# Fitting a nanobody to a DUF5069 protein

A surface where aromatic and aliphatic side chains lie among acids and bases poses an awkward problem: a binder must cover the greasy parts without stranding a charge away from water. The site here, formed by helices and loops of a DUF5069 domain-containing protein from a Verrucomicrobiales bacterium, is such a surface. All structures and binding effects below are computed predictions, not experimental findings.

Target: MTLLMASIGYFWVETAHSGLIVDNVSIMFFVSQSLLTFAQYCGEYRPVSDVTYPRSPREQMAGWCWLPRFVDKIRLNAAGKLHPDYQPNFCHKGFDLAWLEAAGLEGDAFVRMVEATVTDGEVCDWVSRNARASDADKEAFREKMEFYGRDESNAELRALLQKRKENAGLGDRDDIQCFVDYIEADEGRS

Starting nanobody: QVQLQESGGGLVQAGGSLRLSCAASGSTLIFYSTGWYRQAPGKQRELVAVIYSTSKYYADSVKGRFTISRDNAKNTVYLQMDSLRPEDTAVYYCNADVFGGDWLDYWGQGTQVTVSS

The predicted pose of the binder on its target:
């Protein structure tokens, strides 16, 4: 029966992409009716549940890129399933902090709200009521995110991107031209 | 490759002040989310303060007492710690992160801060 995939440990929970974790113990979830992570793979194969990636930086909620990914990191962390590489203090650094600044939101309050909710709809409702950003501000954030690492005049950041590609065995990938491209490849979406 | 060197730790009386420095080589800190973490004996490492672009974050336990800043000409991030308390006693670590929270970062070796009562 396909029910098992829907309830799966996600670290989620679904077959190919989107990493919504609602109930990490049954997690594995949540998959569409395509595959069983519960019965068919019980003794053998569980690589997805051992390393659950947050959603792509490019996925959007409430008109915001990054937001689905940020929500996933918060929920994985609350469930004790966030891979150590994503550090427990994620919400106060880098593009998490940049997103909060662009949205005009306070990080601890946002994290508490996400932890107190179970659905993306609840998050979208709260963000729409509390963020102070125009559609132009949301687009400016997306452009900044997509441009990070792409600027040829920033030789140091370009060299760092190339170094990361090489360390991951992706050095020959000419389609990786910014850090978001790198994240997509490193997490297996491209 | 970024190398981070902390300095400025030491012993200070409660109510006193210290300024920690984190000097970087191998890359320019302006491109990083740079922060200070601390770890007291027997406790987990906790975030104290972060600076990224012009945005700053402080843990609630240090708001109003600690100030993070960056001197781009010296490629150095500072943590000014005022009104120090014994519970601020810890090893303080500098961290630089290219893409916040999603990747392993560069860390300094740590500098000890001890606040006596």
């Amino acid at each position: 029966m396909t029910l098992l995939m829907a309830s799966i440990g996600y670290f989620w929970v679904e077959t190919a992409h989107s990493g919504l974790i609602v109930d990490n113990v049954s997690i594995m979830f949540f998959v569409s009716q395509s595959l069983l992570t519960f019965a068919q793979y019980c003794g053998e194969y569980r690589p997805v549940s051992d390393v659950t990636y947050p959603r792509s930086p490019r996925e959007q909620m409430a008109g915001w890129c990054w937001l689905p990914r940020f929500v996933d990191k918060i929920r994985l962390n609350a469930a004790g399933k966030l891979h150590p590489d994503y550090q427990p203090n994620f919400c106060h650094k880098g593009f998490d902090l940049a997103w909060l600044e662009a949205a005009g939101l306070e990080g601890d309050a946002f994290v508490r709200m996400v932890e107190a909710t179970v659905t993306d709809g609840e998050v979208c409702d709260w963000v729409s009521r509390n963020a102070r950003a125009s559609d132009a501000d949301k687009e400016a954030f997306r452009e900044k995110m997509e441009f990070y690492g792409r600027d040829e005049s920033n030789a140091e950041l370009r060299a760092l991107l190339q170094k990361r590609k090489e360390n991951a065995g992706l050095g020959d990938r000419d389609d990786i031209q910014c850090f978001v491209d790198y994240i997509e490849a490193d997490e297996g979406r491209s | 490759q970024v190398q981070l060197q902390e300095s400025g730790g030491g012993l200070v009386q409660a109510g006193g002040s210290l300024r920690l420095s984190c000097a970087a080589s191998g890359s320019t800190l302006i491109f990083y989310s740079t922060g200070w973490y601390r770890q007291a004996p027997g406790k987990q490492r906790e975030l104290v303060a972060v600076i990224y672009s012009t945005s700053k974050y402080y843990a609630d336990s240090v708001k109003g007492r600690f100030t993070i800043s960056r001197d781009n000409a010296k490629n150095t991030v500072y943590l000014q710690m005022d009104s120090l308390r014994p519970e601020d006693t810890a090893v303080y670590y500098c961290n630089a992160d290219v893409f916040g929270g999603d990747w392993l970062d560069y860390w300094g070796q740590g500098t000890q801060v001890t606040v006596s009562s």

Numbering runs sequentially along each chain, without an antibody scheme. Each round makes replacements in the parent, the best nanobody so far, and is compared with it.

## Round 1: Y to F at position 52

The starting nanobody has no reliable pose, so we cannot say what its Y52, in CDR2, touches. The predicted binding outlook for phenylalanine is strongly positive, and this variant becomes the parent.

F52 settles against the target's G94, F95, A98 and Y148. The patch is largely nonpolar, and I suspect that a tyrosine hydroxyl would shed water there without finding a good partner.

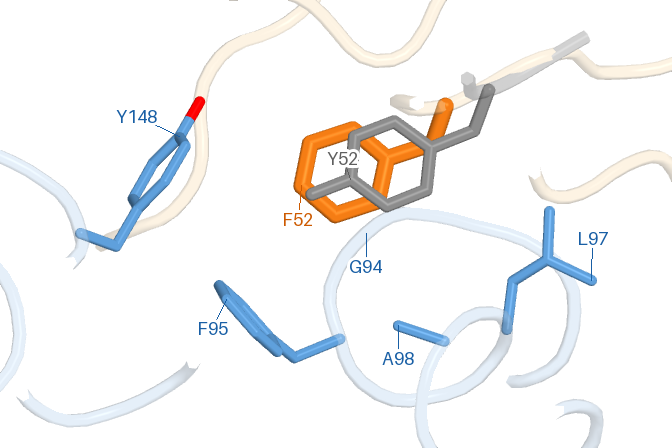
Y to F at position 52 with target G94, F95, L97, A98 and Y148; in the close-ups, old side chains are gray, new ones orange and target residues blue. Here and below, any dashes link polar atoms that lie close in one sampled model; a bond that most other predictions lack is treated as absent in the text.

## Round 2: V to L at position 98

The binder's V98, in CDR3, rests on target L160, R164 and F179. Swapping in leucine is expected to make a stronger binder, and we carry it forward.

L98 keeps the same neighbors, while the binder's F31 gains contact with L160. The longer side chain probably fills this hydrophobic corner more snugly.

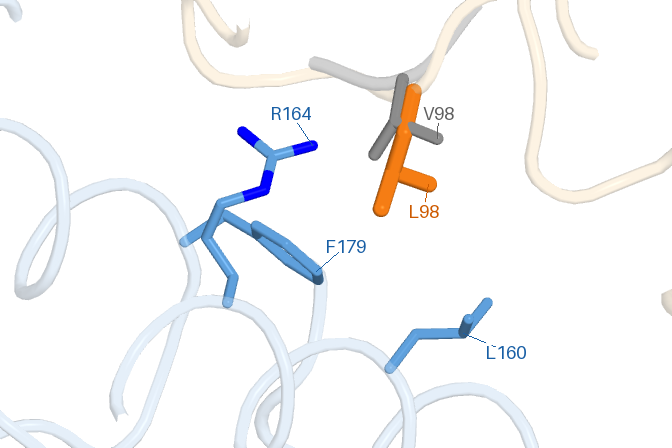
V to L at position 98, with target L160, R164 and F179.

## Round 3: V to L at position 50, Y to Q at 57, F to L at 99, D to K at 102

In CDR2, V50 touches target K93, and Y57 covers H92 and L97. In CDR3, F99 sits among the target's W66, F95, Y148, F179 and I183, and D102 pairs with R164. The model says these replacements weaken the interface, so the parent stays.

L50 adds target H92, and Q57 trades H92 for a hydrogen bond to the G107 backbone. K102 reaches target D85 and Y86, bonds to R164 through its backbone and pairs with D186. L99 loses W66 and I183. Lost aromatic packing may outweigh the gains, but no replacement is isolated.

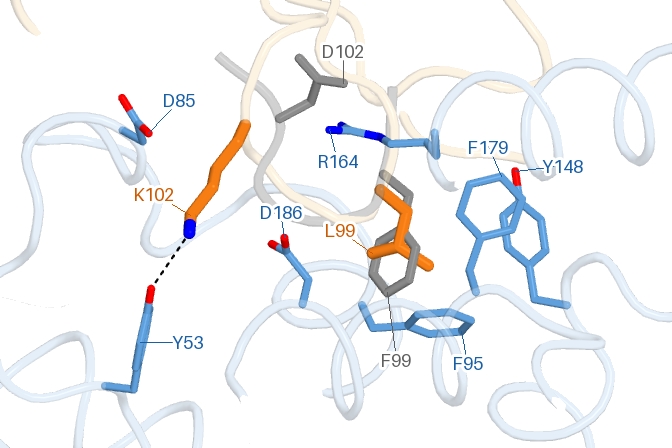
D to K at position 102 and F to L at 99, with target D85, F95, Y148, R164, F179 and D186.

## Round 4: F to L at position 31, F to D at 99

The binder's F31, in CDR1, lies across target N154, E156, L157 and L160, its backbone bonded to Y148. F99 fills the hydrophobic pocket around target F95. The pair brings a predicted loss of affinity and is dropped.

L31 gives up N154. D99 leaves the pocket's side chains, touching target G94 and bonding to the F95 backbone. Both positions lose packing, and either could be responsible.

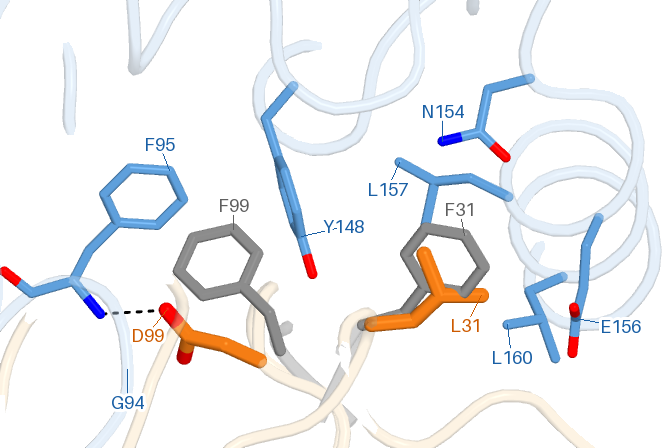
F to L at position 31 and F to D at 99, with target G94, F95, Y148, N154, E156, L157 and L160.

## Round 5: S to Q at position 33, L to N at 98, F to L at 99, G to D at 100

The binder's S33 touches target K93 and bonds to the G94 backbone. L98 and F99 both meet target F179, while G100 grazes R164, Y182 and I183. This variant is predicted to bind much less strongly, and we keep the parent.

No dependable pose remains to inspect. Making position 98 polar while enlarging two small interface residues could plausibly spoil the fit.

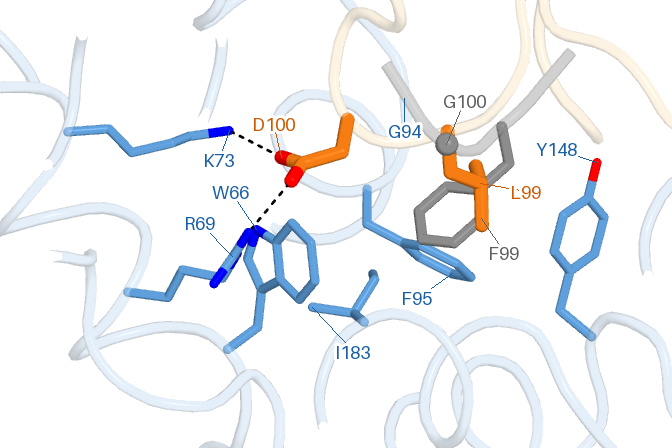
F to L at position 99 and G to D at 100, with target W66, R69, K73, F95 and Y148.

## Round 6: S to Q at position 27, T to A at 54

The binder's S27 hydrogen-bonds to target E156, and T54 just brushes E101. The computed outlook for binding is negative, so neither replacement is kept.

The pose shifts. Q27 lies on target L160, the binder's T28 also loses a hydrogen bond to E156, and its K63 loses a salt bridge to E106. A54 still brushes E101. Short hydroxyl side chains may be what holds CDR1 against E156, though the edit at 54 could contribute.

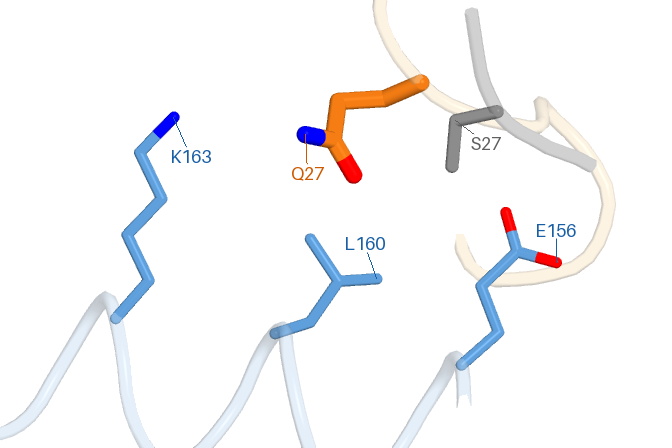
S to Q at position 27, with target E156, L160 and K163.

## Round 7: K to A at position 56

The binder's K56 makes only glancing contact with target L97 and E101. Swapping in alanine is predicted to leave a far weaker binder, and the lysine stays.

A56 has no lasting contact. The nanobody shifts, pulling its F31 off target E156 and L160, and its L98 off L160, although D102 gains a salt bridge to K73. The lysine's own contacts do not explain so large an effect; it may support the loop's shape or the docking angle.

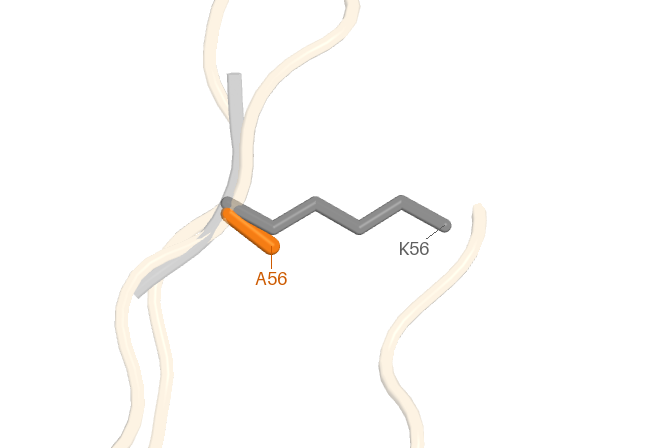
K to A at position 56, with the old binder laid onto the new pose and no target residue near enough to draw.

## Round 8: F to V at position 31, Y to Q at 57, D to H at 97, D to A at 102

The binder's F31 covers the target helix around L157, and Y57 covers H92 and L97. Its D97 and D102 form salt bridges with target K93 and R164, respectively. The model predicts a greatly weakened interface, and the set is discarded.

The pose becomes too uncertain to read. Two rings and two acids disappear together, so the blame cannot be divided.

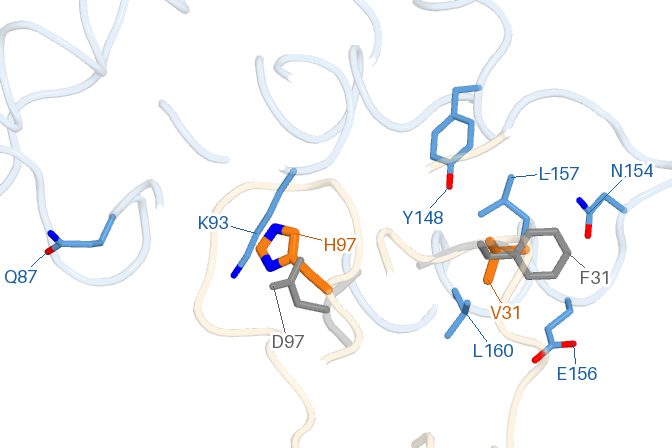
F to V at position 31 and D to H at 97, with target K93, Y148, N154, E156, L157 and L160.

## Round 9: D to I at position 97

This replacement removes the binder's acid from its pairing with target K93. Predicted affinity is about level, and the parent is retained.

In a shifted pose, I97 packs against target P88 and K93. Either the salt bridge is worth little, or nonpolar contact makes up for it.

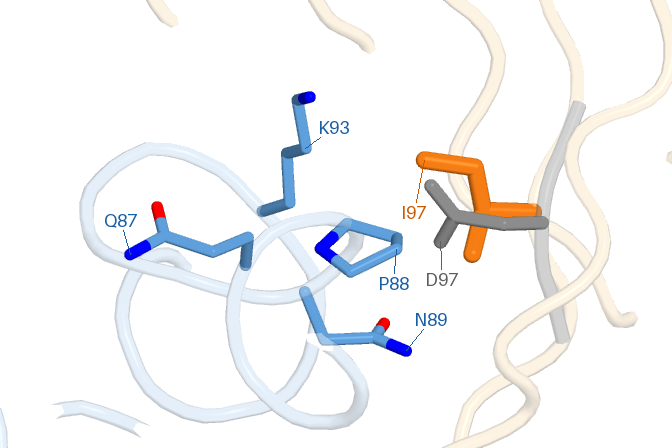
D to I at position 97, with target Q87, P88, N89 and K93.

## Round 10: F to S at position 99, D to E at 102

The binder's F99 occupies the aromatic pocket, and D102 pairs with target R164. The variant is expected to bind less strongly and is set aside.

S99 offers only a hydrogen bond to target Y148, and E102 finds no stable partner. Both positions seem to surrender an interaction with little in return.

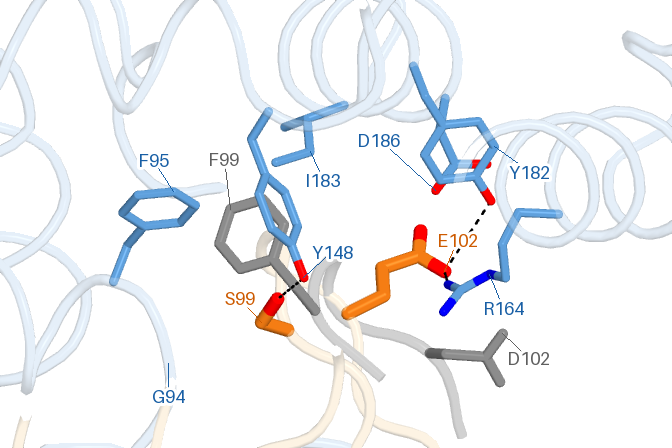
D to E at position 102 and F to S at 99, with target F95, Y148, R164, I183 and D186.

## Round 11: D to A at position 97

The parent's D97 still forms its salt bridge with target K93. The modelled binding outlook for alanine is positive, and this becomes the new parent.

A97 touches target P88, and the backbone of the binder's L98 gains a hydrogen bond to N89. A compact nonpolar side chain may let the loop approach in a way that neither aspartate nor the bulkier isoleucine allows.

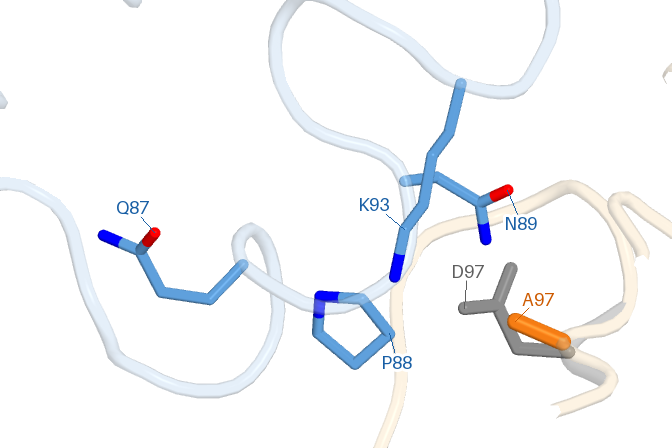
D to A at position 97, with target Q87, P88, N89 and K93.

## Round 12: F to L at position 31, F to Y at 52

The binder's F31 spans target N154, E156, L157 and L160, while F52 sits on G94, F95 and A98. Swapping in this pair is expected to give a much weaker binder, so both phenylalanines stay.

L31 retains only target E156 and L157, and Y52 makes only faint contacts. The binder's F99 also slips off W66 and F179. This agrees with round 1, where the hydroxyl seems unwelcome, although leucine may share the cost.

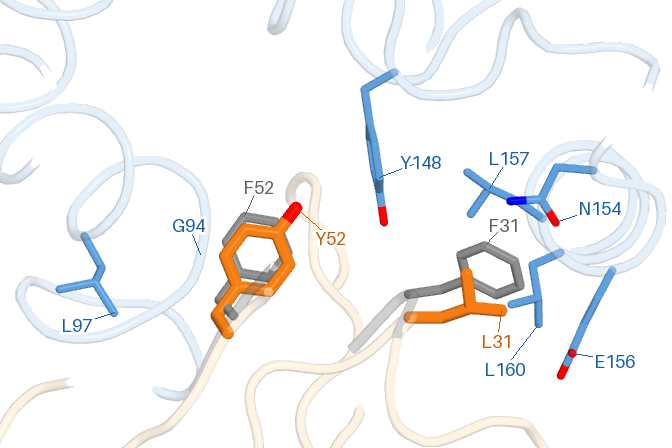
F to L at position 31 and F to Y at 52, with target G94, L97, Y148, E156 and L157.

## Round 13: F to D at position 31, D to R at 102, W to N at 103, L to E at 104

In the parent, F31 packs along the target's N154 to L160 stretch and D102 pairs with R164. W103 scarcely reaches target D85, and L104 has no consistent contact. The model says the combination strengthens the interface, and all four go forward.

D31 hydrogen-bonds to target N154 while keeping L157 and the backbone bond to Y148. R102 lies on target D85 and Y86 and forms a salt bridge with D186. N103 bonds to R164 and, backbone to backbone, to D85, while E104 skims P88.

The large hydrophobic residues at 103 and 104, which were doing little, give way to a polar network, and that plausibly helps. Lysine at 102 also reaches D186 in the unsuccessful round 3, so that bridge alone guarantees nothing.

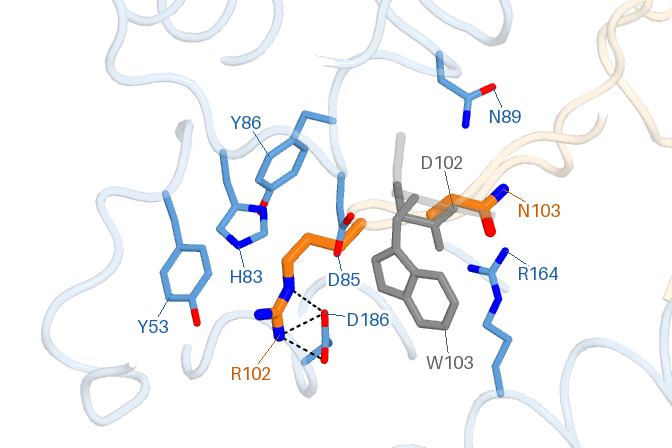
D to R at position 102 and W to N at 103, with the old binder laid onto the new pose and target D85, Y86, R164 and D186 drawn.

## Round 14: D to T at position 31, V to T at 50, Y to S at 57, N to K at 103

The binder's D31 bonds to target N154, and N103 to D85 and R164. V50 and Y57 flank target L97, touching K93 and H92, respectively. The prediction is a large loss of affinity, and the parent stands.

T31 loses the N154 bond, and K103 has no settled contact. T50 and S57 both hydrogen-bond to target H92 but abandon L97. Those bonds apparently cannot repay the combined losses.

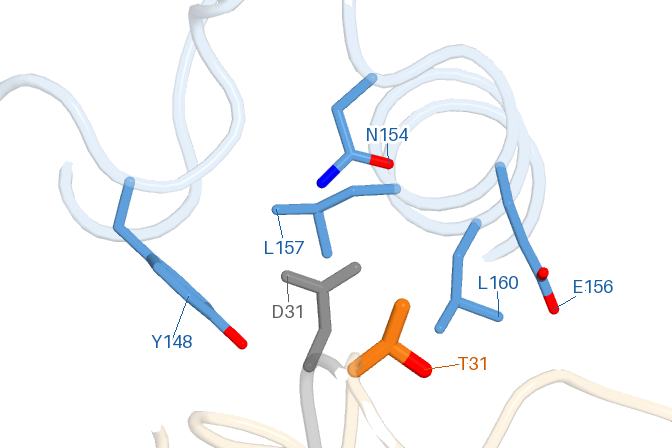
D to T at position 31, with target Y148, N154, E156, L157 and L160.

## Round 15: N to D at position 95, F to D at 99

The binder's N95 sits at the edge of contact with target K93, and F99 still fills the pocket between W66 and F179. This variant is predicted to bind more strongly, and it becomes the parent.

D95 forms a salt bridge with target K93. D99 lies against target N89, G94 and F95 and bonds to the F95 backbone, while its own backbone bonds to Y148.

Aspartate at 99 is also part of the losing pair in round 4, but with a different companion edit and parent, and without the Y148 bond. Its value may depend on context, or D95 may supply the gain.

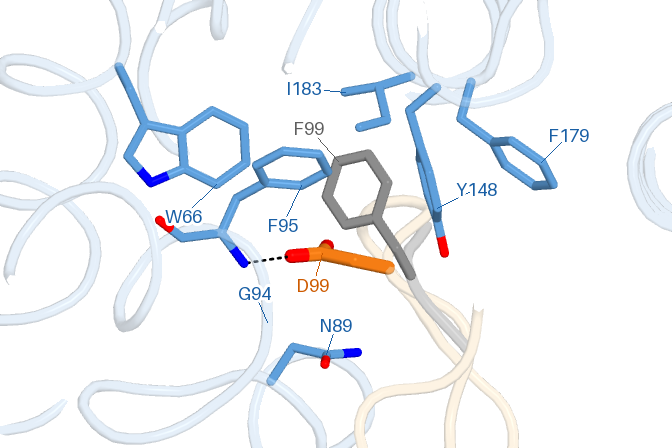
F to D at position 99, with target W66, N89, G94, F95, Y148 and F179.

## Round 16: T to S at position 28, D to L at 31, D to N at 95, G to D at 100

The binder's T28 both packs against and bonds to target E156. D31 bonds to N154, D95 pairs with K93, and the G100 backbone bonds to R164. The predicted outlook for binding is strongly negative, and we keep none of these.

S28 keeps the bonds but loses the packing, L31 loses N154, and N95 holds K93 by a hydrogen bond only. D100 gains salt bridges to target R69 and K73, but approaches the target's like-charged D96 and leaves R164. The binder's D99 loses its Y148 bond, suggesting a disturbed CDR3, though the causes are entangled.

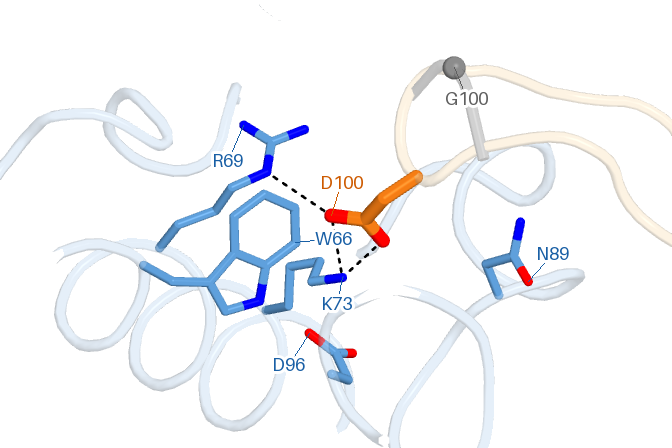
G to D at position 100, with the old binder laid onto the new pose and target W66, R69, K73, N89 and D96 drawn.

## Round 17: A to V at position 97

The binder's A97 now only grazes target P88 and N89. Swapping in valine is expected to give an about equally good binder, so alanine stays.

V97 packs more fully on both residues. There seems to be room for modest bulk here, but little reward for it.

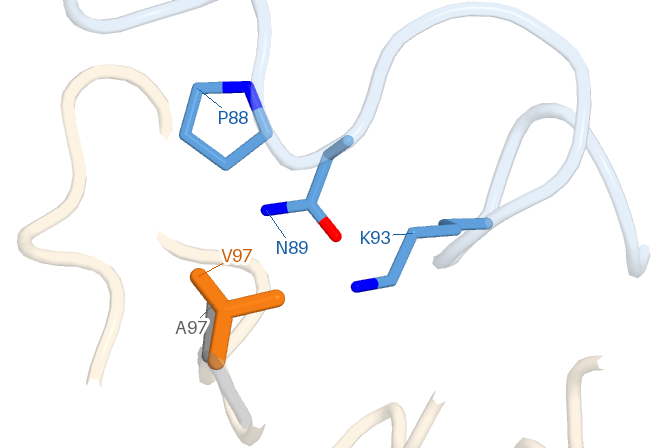
A to V at position 97, with target P88, N89 and K93.

## Round 18: D to E at position 99

The binder's D99 touches target N89, G94 and F95, with hydrogen bonds to F95 and Y148. The model says glutamate leaves the interface about as strong, and the parent is unchanged.

E99 preserves both bonds and exchanges packing on G94 for Y148. Either acid apparently reaches the target backbone.

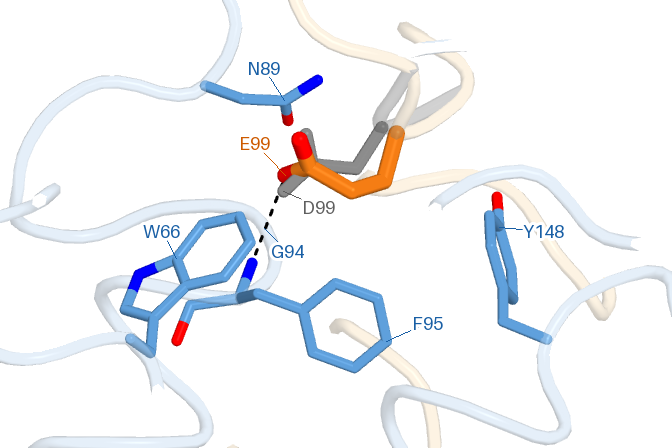
D to E at position 99, with target W66, N89, G94, F95 and Y148.

## The resulting nanobody

The best design is the one from round 15, with a confident modelled interface and far better predicted binding than the start. It carries the replacements from rounds 1, 2, 11, 13 and 15.

Final nanobody: QVQLQESGGGLVQAGGSLRLSCAASGSTLIDYSTGWYRQAPGKQRELVAVIFSTSKYYADSVKGRFTISRDNAKNTVYLQMDSLRPEDTAVYYCDAALDGGRNEDYWGQGTQVTVSS

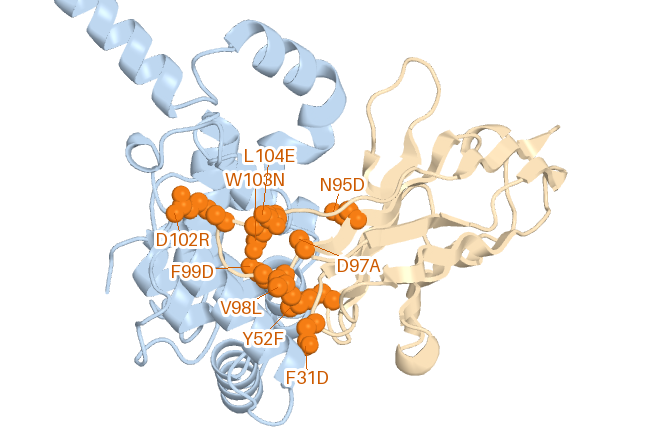
The final complex, with the target pale blue, the binder pale orange and side chains that differ from the start as orange spheres.

## What this target wants from a binder

The predictions favor a few well-fitted nonpolar residues surrounded by polar contacts. The clearest preferences, each tested singly, are phenylalanine at binder position 52 against target G94, F95, A98 and Y148; leucine at 98 against L160 and F179; a small nonpolar residue at 97; and lysine at 56, for reasons the contacts leave open.

Evidence from combined replacements is less certain. It favors short hydroxyl residues at binder positions 27 and 28 facing target E156, aspartate at 31 facing N154, and valine at 50 and tyrosine at 57 covering L97. In CDR3 it favors aspartate at 95 for target K93, glycine at 100, arginine at 102 for D186, and asparagine at 103 for D85 and R164. In that setting, either acid at 99 can bond to the backbone of target F95.

The predictions argue against tyrosine at 52 and alanine at 56. Leucine at 31 and aspartate at 100 appear only in losing combinations and are best treated with caution. A new salt bridge or hydrogen bond is not enough to justify a replacement, since variants that gain them while losing packing or unsettling a loop are repeatedly predicted to bind worse.